Engineer: The target is a bacterial addiction module toxin of the RelE/StbE family: MRTIEYTTQFKRDYKREIKGKYKAVFSNLFIEIIDTLARDEPLAAKHRDHALSNNWQDHRDCHIKPDLVLIYRKPDRQTLQLVRLGSHSELSL

The starting binder is an antibody Fv: VH: QVQLVQSGAEVKKPGASVKVSCKASGYTYPLTSDNWVRQAPGQGLEWMGEIRALFGDIYYDEKFQGRVTMTRDTSISTAYMELSRLRSDDTAVYYCARLDYSLKRSSEYWGQGTTVTVSS VL: DIQMTQSPSFLSASVGDRVTITCRASQSDSDNFAWYQQKPEKAPKRLIYKASTLDSGVPSRFSGSGSGTEFTLTISSLQPEDFATYYCQQYSLGSVTFGQGTKLEIK

Structure prediction before any mutation:
Amino acid sequence: MRTIEYTTQFKRDYKREIKGKYKAVFSNLFIEIIDTLARDEPLAAKHRDHALSNNWQDHRDCHIKPDLVLIYRKPDRQTLQLVRLGSHSELSL
Amino acid sequence: QVQLVQSGAEVKKPGASVKVSCKASGYTYPLTSDNWVRQAPGQGLEWMGEIRALFGDIYYDEKFQGRVTMTRDTSISTAYMELSRLRSDDTAVYYCARLDYSLKRSSEYWGQGTTVTVSS
Amino acid sequence: DIQMTQSPSFLSASVGDRVTITCRASQSDSDNFAWYQQKPEKAPKRLIYKASTLDSGVPSRFSGSGSGTEFTLTISSLQPEDFATYYCQQYSLGSVTFGQGTKLEIK
């Protein structure tokens, strides 16, 4: 299982989102997705996990909900880094 | 198998503080939530708060805000709950409960309870 | 704040009976709903989580149903070891509320 890290911006994003319209997601679903990613298990197809390119080289995007996006990366074999969390609009996607 | 073992019974005077420990044996999983629940004699279950391992988020029920402190020492797999300015109506059994998040199977473990008696 | 109204508060029944306990929440919160059993001087034991998922090791005579604001625990054929107090629970991030309990006694 990977060590979980997060960026300063992720922490700000997280604090915003737990007070927003997706508050209920953070009781279970959010943690379940992080667990799955940290164990290198595949996410269910509905989460649309995929690689990003260009400015997001070596990052991945998955959908916790249709408009709640997690941007993450695995910079080495032992790390899961949480980078951003928010709507497509918030993240300029 | 995970077991939660709590510290022993306490007798306290009004105005004092109590700190209850809850040690998890064997297994430590970083995506957990430690909850504290109390039960006064003959009464129902009352949630006091939780501390989540991810980011160290701490939430207290409004009733206990300002009197309760929850902490974790991951090096010894132990959670703590401290309640200050004790009153006689804080007499209760205090339980720790750990939620262990895993894909498709959520596990929940309870400590044996710690009796705290607050009397003059 | 979510308020939970559990009914009945007391239930008297015989071994073999089918019993039903209902819980109403003041607000809807997806499937974040659980049922607990507690015997005297013991910690609560979770029976059901996510409204209808049976916890590991819980007998199949227990079932949970409901959505929105109304949830039900059913015991299809009551056994001697089922005489206990039952609590419903709604949970979300930083907010957990238990119902007041239903004491299930031998008739």
């Amino acid at each position: 299982m990977r060590t979980i890290e997060y960026t300063t911006q992720f922490k700000r994003d997280y604090k915003r989102e737990i007070k927003g319209k997706y508050k209920a997601v953070f009781s279970n679903l959010f943690i379940e997705i992080i667990d799955t990613l940290a164990r290198d298990e595949p996410l269910a197809a509905k989460h649309r996990d995929h690689a990003l390119s260009n400015n997001w080289q070596d990052h991945r995007d998955c959908h916790i909900k249709p408009d709640l996006v997690l941007i993450y990366r695995k910079p080495d074999r032992q790390t899961l880094q949480l980078v951003r969390l928010g709507s497509h609009s918030e993240l300029s996607l | 198998q995970v077991q939660l073992v709590q510290s022993g019974a306490e007798v306290k005077k009004p105005g004092a503080s109590v700190k209850v420990s809850c040690k998890a044996s064997g297994y430590t999983y970083p995506l957990t939530s430690d909850n504290w629940v109390r039960q006064a004699p003959g009464q129902g279950l009352e949630w006091m708060g939780e501390i989540r391992a991810l980011f160290g988020d701490i939430y207290y029920d409004e009733k206990f805000q300002g009197r309760v402190t929850m902490t974790r020492d991951t090096s010894i797999s132990t959670a703590y709950m401290e309640l200050s300015r004790l009153r006689s109506d804080d007499t209760a059994v205090y339980y720790c409960a750990r939620l262990d998040y895993s894909l498709k199977r959520s596990s929940e473990y309870w400590g044996q309870g710690t009796t705290v008696t607050v009397s003059s | 704040d979510i308020q939970m109204t559990q009914s009945p508060s007391f239930l008297s029944a015989s071994v073999g009976d089918r019993v039903t306990i209902t819980c109403r929440a003041s607000q809807s919160d997806s499937d974040n709903f659980a049922w607990y059993q507690q015997k005297p001087e013991k910690a609560p034991k979770r029976l059901i989580y996510k409204a209808s998922t049976l916890d590991s090791g819980v007998p199949s005579r227990f079932s949970g149903s409901g959505s929105g604001t109304e949830f039900t625990l059913t015991i299809s054929s009551l056994q001697p070891e089922d005489f206990a107090t039952y609590y419903c629970q709604q949970y979300s991030l930083g907010s957990v509320t238990f119902g007041q309990g239903t004491k299930l006694e031998i008739k």

How does it sit?

Analyst: The structures and outcomes are all computed, so experiments might show something different. Numbering is sequential along each chain, and heavy and light mark the antibody's residues.

Heavy L31 lies against target M1, I4, I31, I34 and D35, and heavy F55 meets an aromatic patch of target Y6, F10, Y14 and F30. Heavy R52, heavy Y101 and light N32 form hydrogen bonds around target S27, while light K50 makes a salt bridge with target E32. Each trial is compared with the reference, the best design so far.

Engineer: What does heavy Y101V do?

Analyst: It is predicted to boost binding and becomes the reference. In CDR-H3, the tyrosine touches target N28 and I31 and hydrogen-bonds to the S27 backbone. Valine keeps only I31, while neighboring heavy S102 gains contact with target E32. A compact hydrophobic side chain may let the loop settle better.

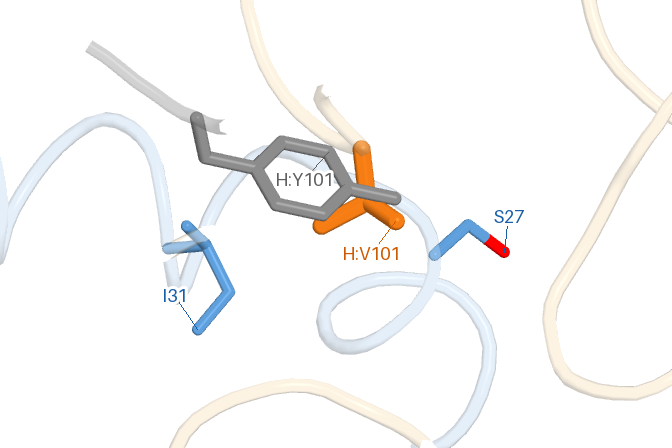
Heavy Y101V beside target S27 and I31, with the old side chain gray, the new one orange and target residues blue. Each close-up shows one of several predicted models, with close polar atoms joined by dashes; the discussion ignores those that don't recur across predictions.

Engineer: And heavy I58P + light N32Y?

Analyst: The pair is predicted to bind more tightly, and both substitutions are kept. In CDR-L1, asparagine hydrogen-bonds to target N28, whereas tyrosine rests against N28 and E32 and hydrogen-bonds to E32. The pose shifts, bonding heavy E50 to target S27 and heavy R52 to the target K23 backbone. Heavy position 58 has no lasting contact either way, but proline could reshape CDR-H2, so the credit cannot be divided.

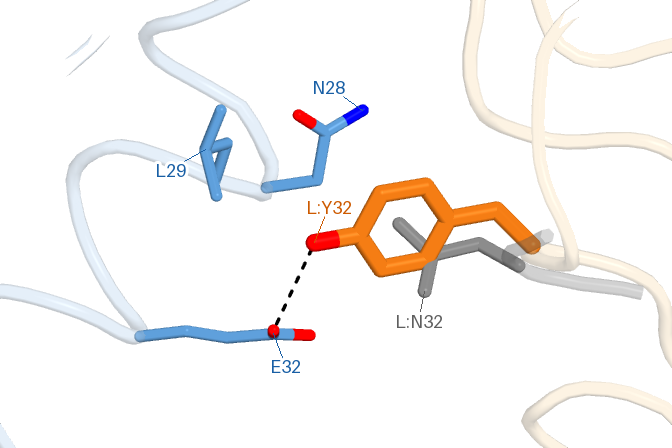
Light N32Y with target N28, L29 and E32.

Engineer: What about heavy V101Y + light Y32N?

Analyst: The modelled interaction gets far weaker, so the reference stands. Heavy position 101 trades target I31 for N28. Light N32 hydrogen-bonds to target S27, N28 and the A24 backbone but loses E32, and the pose moves again. This variant is the start plus heavy I58P, suggesting that proline alone does not deliver the earlier gains.

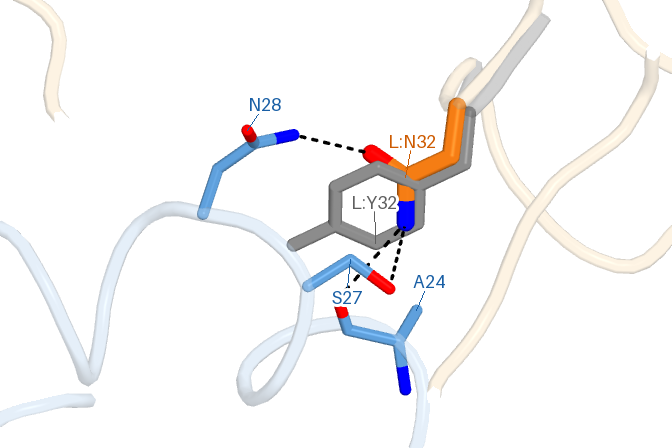
Light Y32N with target A24, S27 and N28.

Engineer: How does heavy F55V + light Y32L fare?

Analyst: It is far inferior by the score and is dropped. Heavy F55, in CDR-H2, spans target Y6, F10, K11 and Y14, while valine reaches only Y14. Light L32 retains target N28 but loses E32, having no hydroxyl to offer it. Either missing ring could account for the decline.

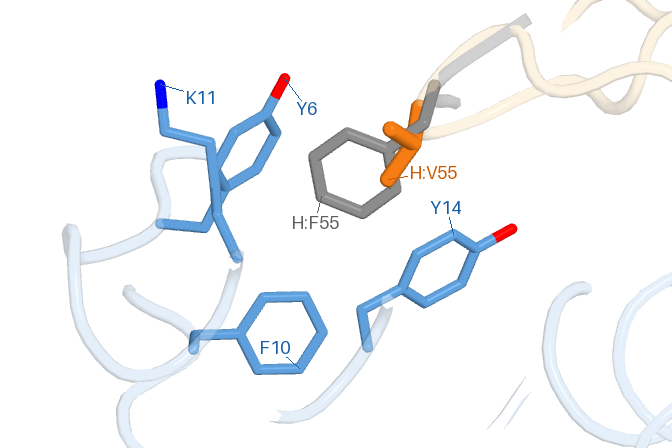
Heavy F55V with target Y6, F10, K11 and Y14.

Engineer: What comes of heavy L103R + light S92E?

Analyst: This is predicted to be advantageous and becomes the reference. Heavy position 103, in CDR-H3, moves its backbone hydrogen bond from target D35 to R39 and gives up contact with E41. Light position 92, in CDR-L3, only grazes target A24 and N28 before and after. These contacts do not clearly explain the gain.

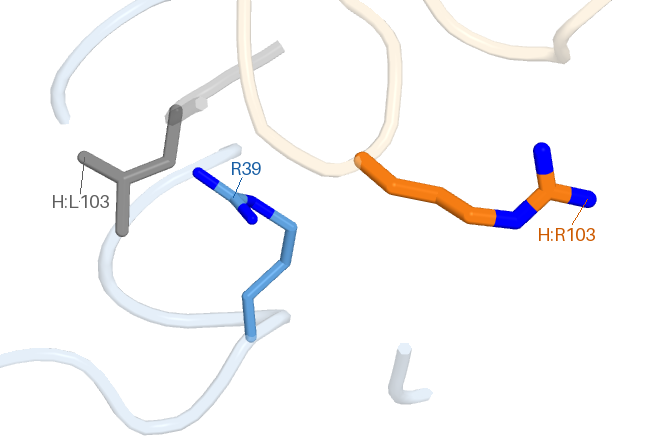
Heavy L103R with target R39.

Engineer: And next door, heavy K104R?

Analyst: It is predicted to be tolerated, with no real gain, so lysine stays. Lysine hardly reaches target R39. Arginine forms a salt bridge with target E41 but brings its positive charge near R39, and the two effects may cancel.

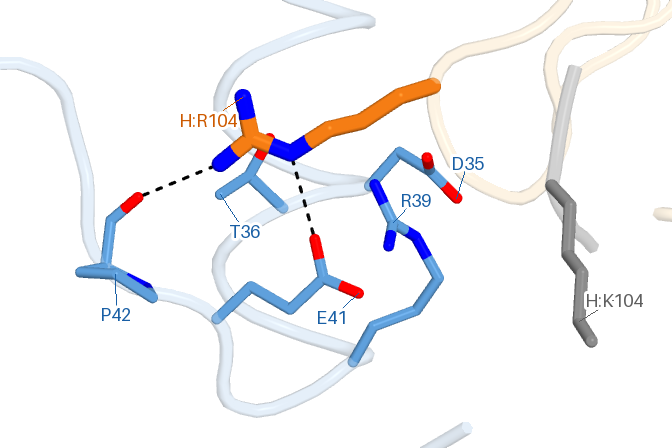
Heavy K104R with target D35, T36, R39, E41 and P42.

Engineer: What happens with heavy R52G?

Analyst: It is predicted to diminish binding sharply and is rejected. This CDR-H2 arginine lies against target F26 and hydrogen-bonds to S27 and the K23 backbone. Glycine does none of that. The pose shifts, and the bonds from heavy E50 to target S27 and heavy D57 to target Y14 disappear too, so arginine probably helps position the whole loop.

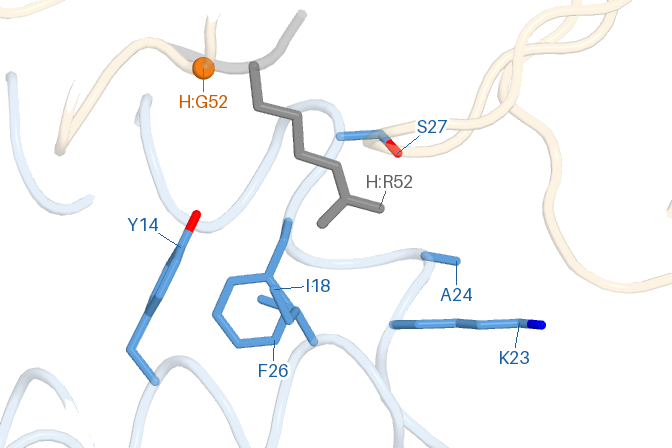
Heavy R52G with target residues including K23, F26 and S27.

Engineer: How about heavy K104W?

Analyst: It is about level by the score and is not adopted. Unlike lysine, tryptophan covers target T36, R39 and E41, although heavy V101 loses target I31. With arginine also neutral here, extra contact at this position seems to add little.

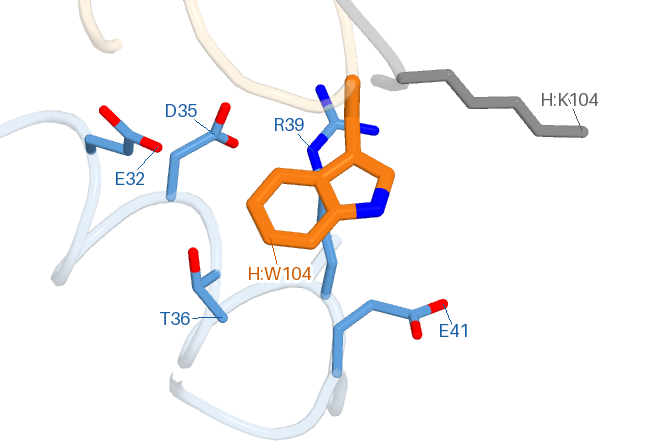
Heavy K104W with target residues including T36, R39 and E41.

Engineer: What does heavy D57T + V101W give?

Analyst: It is predicted to bind more weakly, so neither is kept. In CDR-H2, threonine preserves aspartate's hydrogen bond to target Y14 and its contact with I18, but no longer packs against Y14. Tryptophan keeps target I31 and exchanges D35 for E32. Heavy R52 also loses its bond to target S27, a possible cause that cannot be pinned on either substitution.

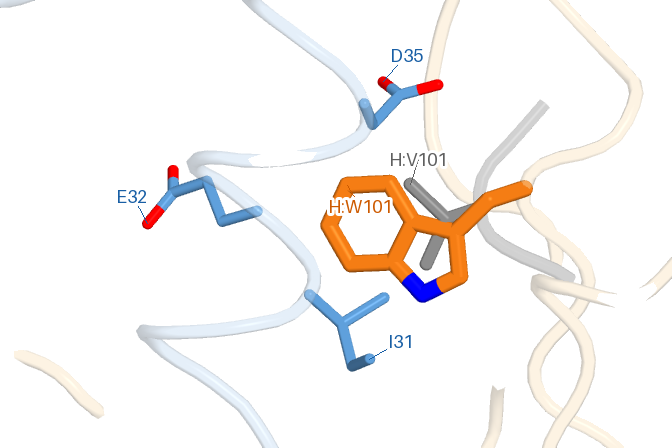
Heavy V101W with target I31, E32 and D35.

Engineer: And heavy F55N + light E92I?

Analyst: That is predicted to be severely damaging and is discarded. The variant cannot be placed reliably on the target, so its contacts are unknown. In the reference, heavy F55 nestles against target Y6, F10 and Y14, while light E92 only skims the surface. Replacing the ring with a small polar amide is the likelier cause, though it is not isolated.

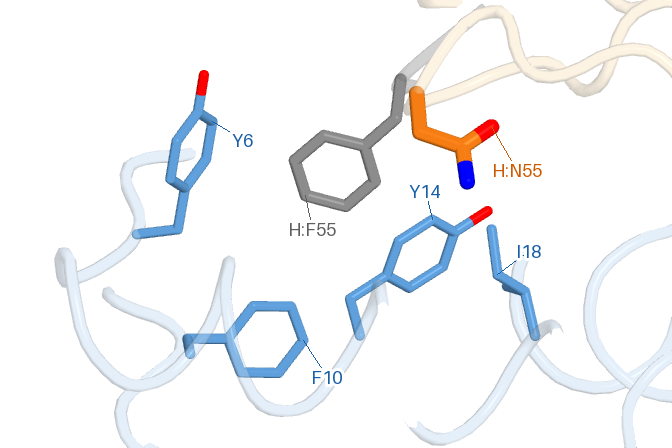
Heavy F55N overlaid on the reference pose, with target Y6, F10, Y14 and I18.

Engineer: What about heavy E50A + R52M?

Analyst: The modelled interaction gets much weaker, and the reference holds. Both original residues hydrogen-bond to target S27. Alanine scarcely reaches it, and methionine spreads over target Y14, F26, S27, F30 and I31 without arginine's hydrogen bonds. Broader nonpolar contact apparently cannot replace this polar network.

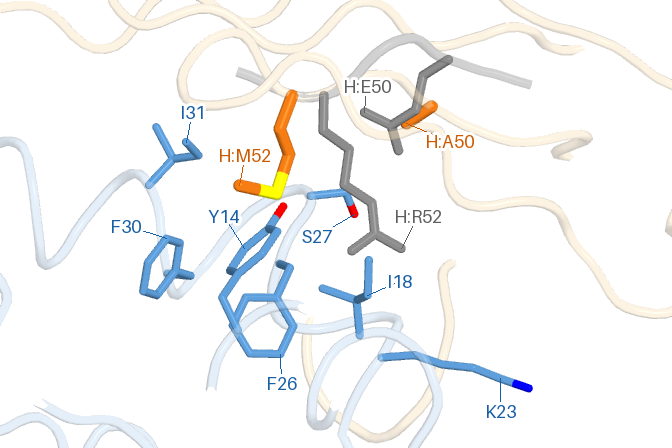
Heavy E50A + R52M with target residues including Y14, K23, F26, S27, F30 and I31.

Engineer: How does heavy D57Y + V101F compare?

Analyst: Predicted binding is essentially unchanged, and so is the reference. Tyrosine loses the hydrogen bond to target Y14 but lies along Y14, K15 and I18. Phenylalanine keeps target I31 and swaps D35 for N28 and E32. Gains may offset losses, and a ring at heavy position 101 seems acceptable in this pairing.

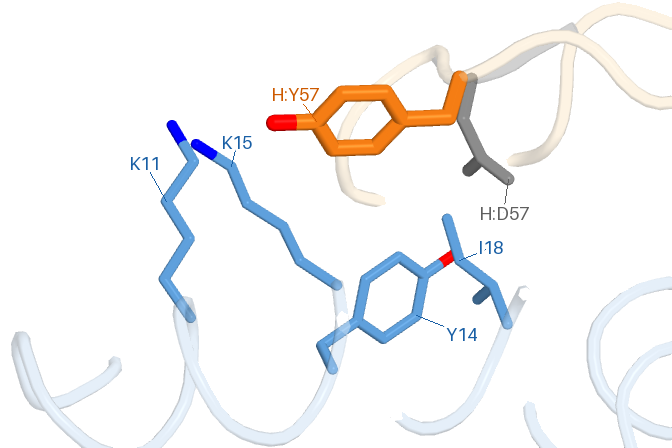
Heavy D57Y with target K11, Y14, K15 and I18.

Engineer: What does heavy E50D do?

Analyst: It is inferior by the score, so glutamate remains. Aspartate still hydrogen-bonds to target S27, but contacts lapse between heavy L31 and target M1, heavy V101 and target I31, and light Y32 and target N28. Making the same bond with a shorter side chain may compromise the fit elsewhere.

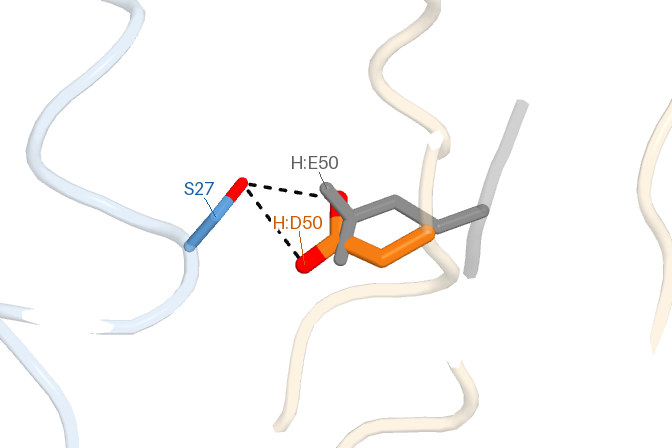
Heavy E50D with target S27.

Engineer: And heavy A53Y?

Analyst: This CDR-H2 substitution is predicted to diminish binding and is set aside. Tyrosine touches target I31 just as alanine does, while heavy L31 loses target D35. The added bulk finds no new partner and may disturb nearby packing.

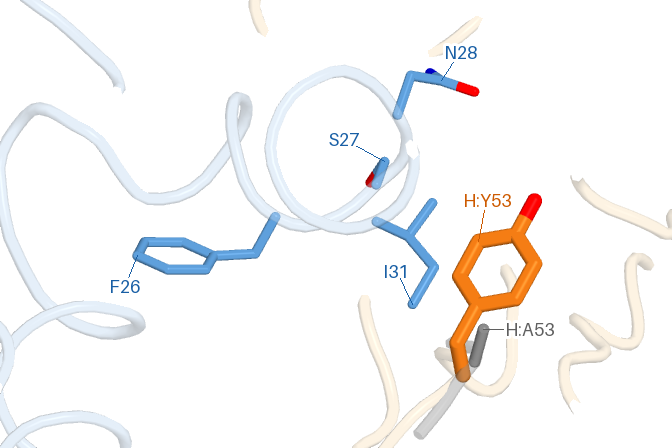
Heavy A53Y with target F26, S27, N28 and I31.

Engineer: What happens with heavy R103D?

Analyst: The variant is predicted to bind more tightly and becomes the reference. Aspartate loses the backbone hydrogen bond to target R39 and sits near the similarly charged target E32, so its own contacts do not explain the result. The benefit may be indirect: heavy S102 gains a hydrogen bond to target D35, and heavy R105 now leans against target R39, despite their shared positive charge.

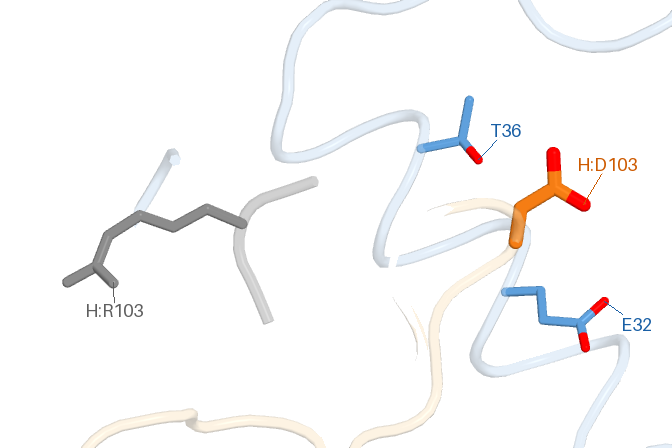
Heavy R103D with target E32 and T36.

Engineer: Which design is best overall?

Analyst: That one, carrying heavy I58P + Y101V + L103D and light N32Y + S92E. It is far superior to the start by the score, with a confidently predicted interface: VH: QVQLVQSGAEVKKPGASVKVSCKASGYTYPLTSDNWVRQAPGQGLEWMGEIRALFGDPYYDEKFQGRVTMTRDTSISTAYMELSRLRSDDTAVYYCARLDVSDKRSSEYWGQGTTVTVSS VL: DIQMTQSPSFLSASVGDRVTITCRASQSDSDYFAWYQQKPEKAPKRLIYKASTLDSGVPSRFSGSGSGTEFTLTISSLQPEDFATYYCQQYELGSVTFGQGTKLEIK

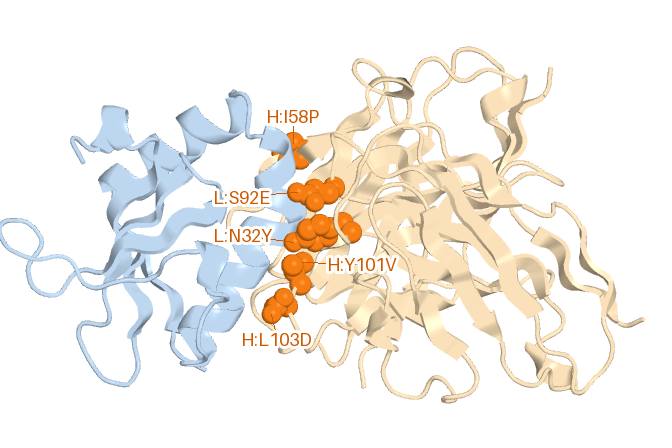
The final complex, with the target pale blue, the binder pale orange and side chains that differ from the start as orange spheres.

Engineer: So what does this target want from a binder?

Analyst: The predictions favor hydrophobic cover around target I31, supplied by heavy L31 and the compact heavy A53 and V101. Around target S27, they favor long, charged hydrogen-bonding side chains, heavy E50 and R52. They also point to an aromatic ring at heavy 55 for the target's aromatic patch, and tyrosine at light 32 for target N28 and E32, though that evidence comes from paired substitutions. Aspartate is the preferred residue of those tried at heavy 103, while heavy 104 is permissive.

They argue against shortening or removing the polar side chains at heavy 50 and 52, enlarging heavy 53, or giving up the rings at heavy 55 and light 32.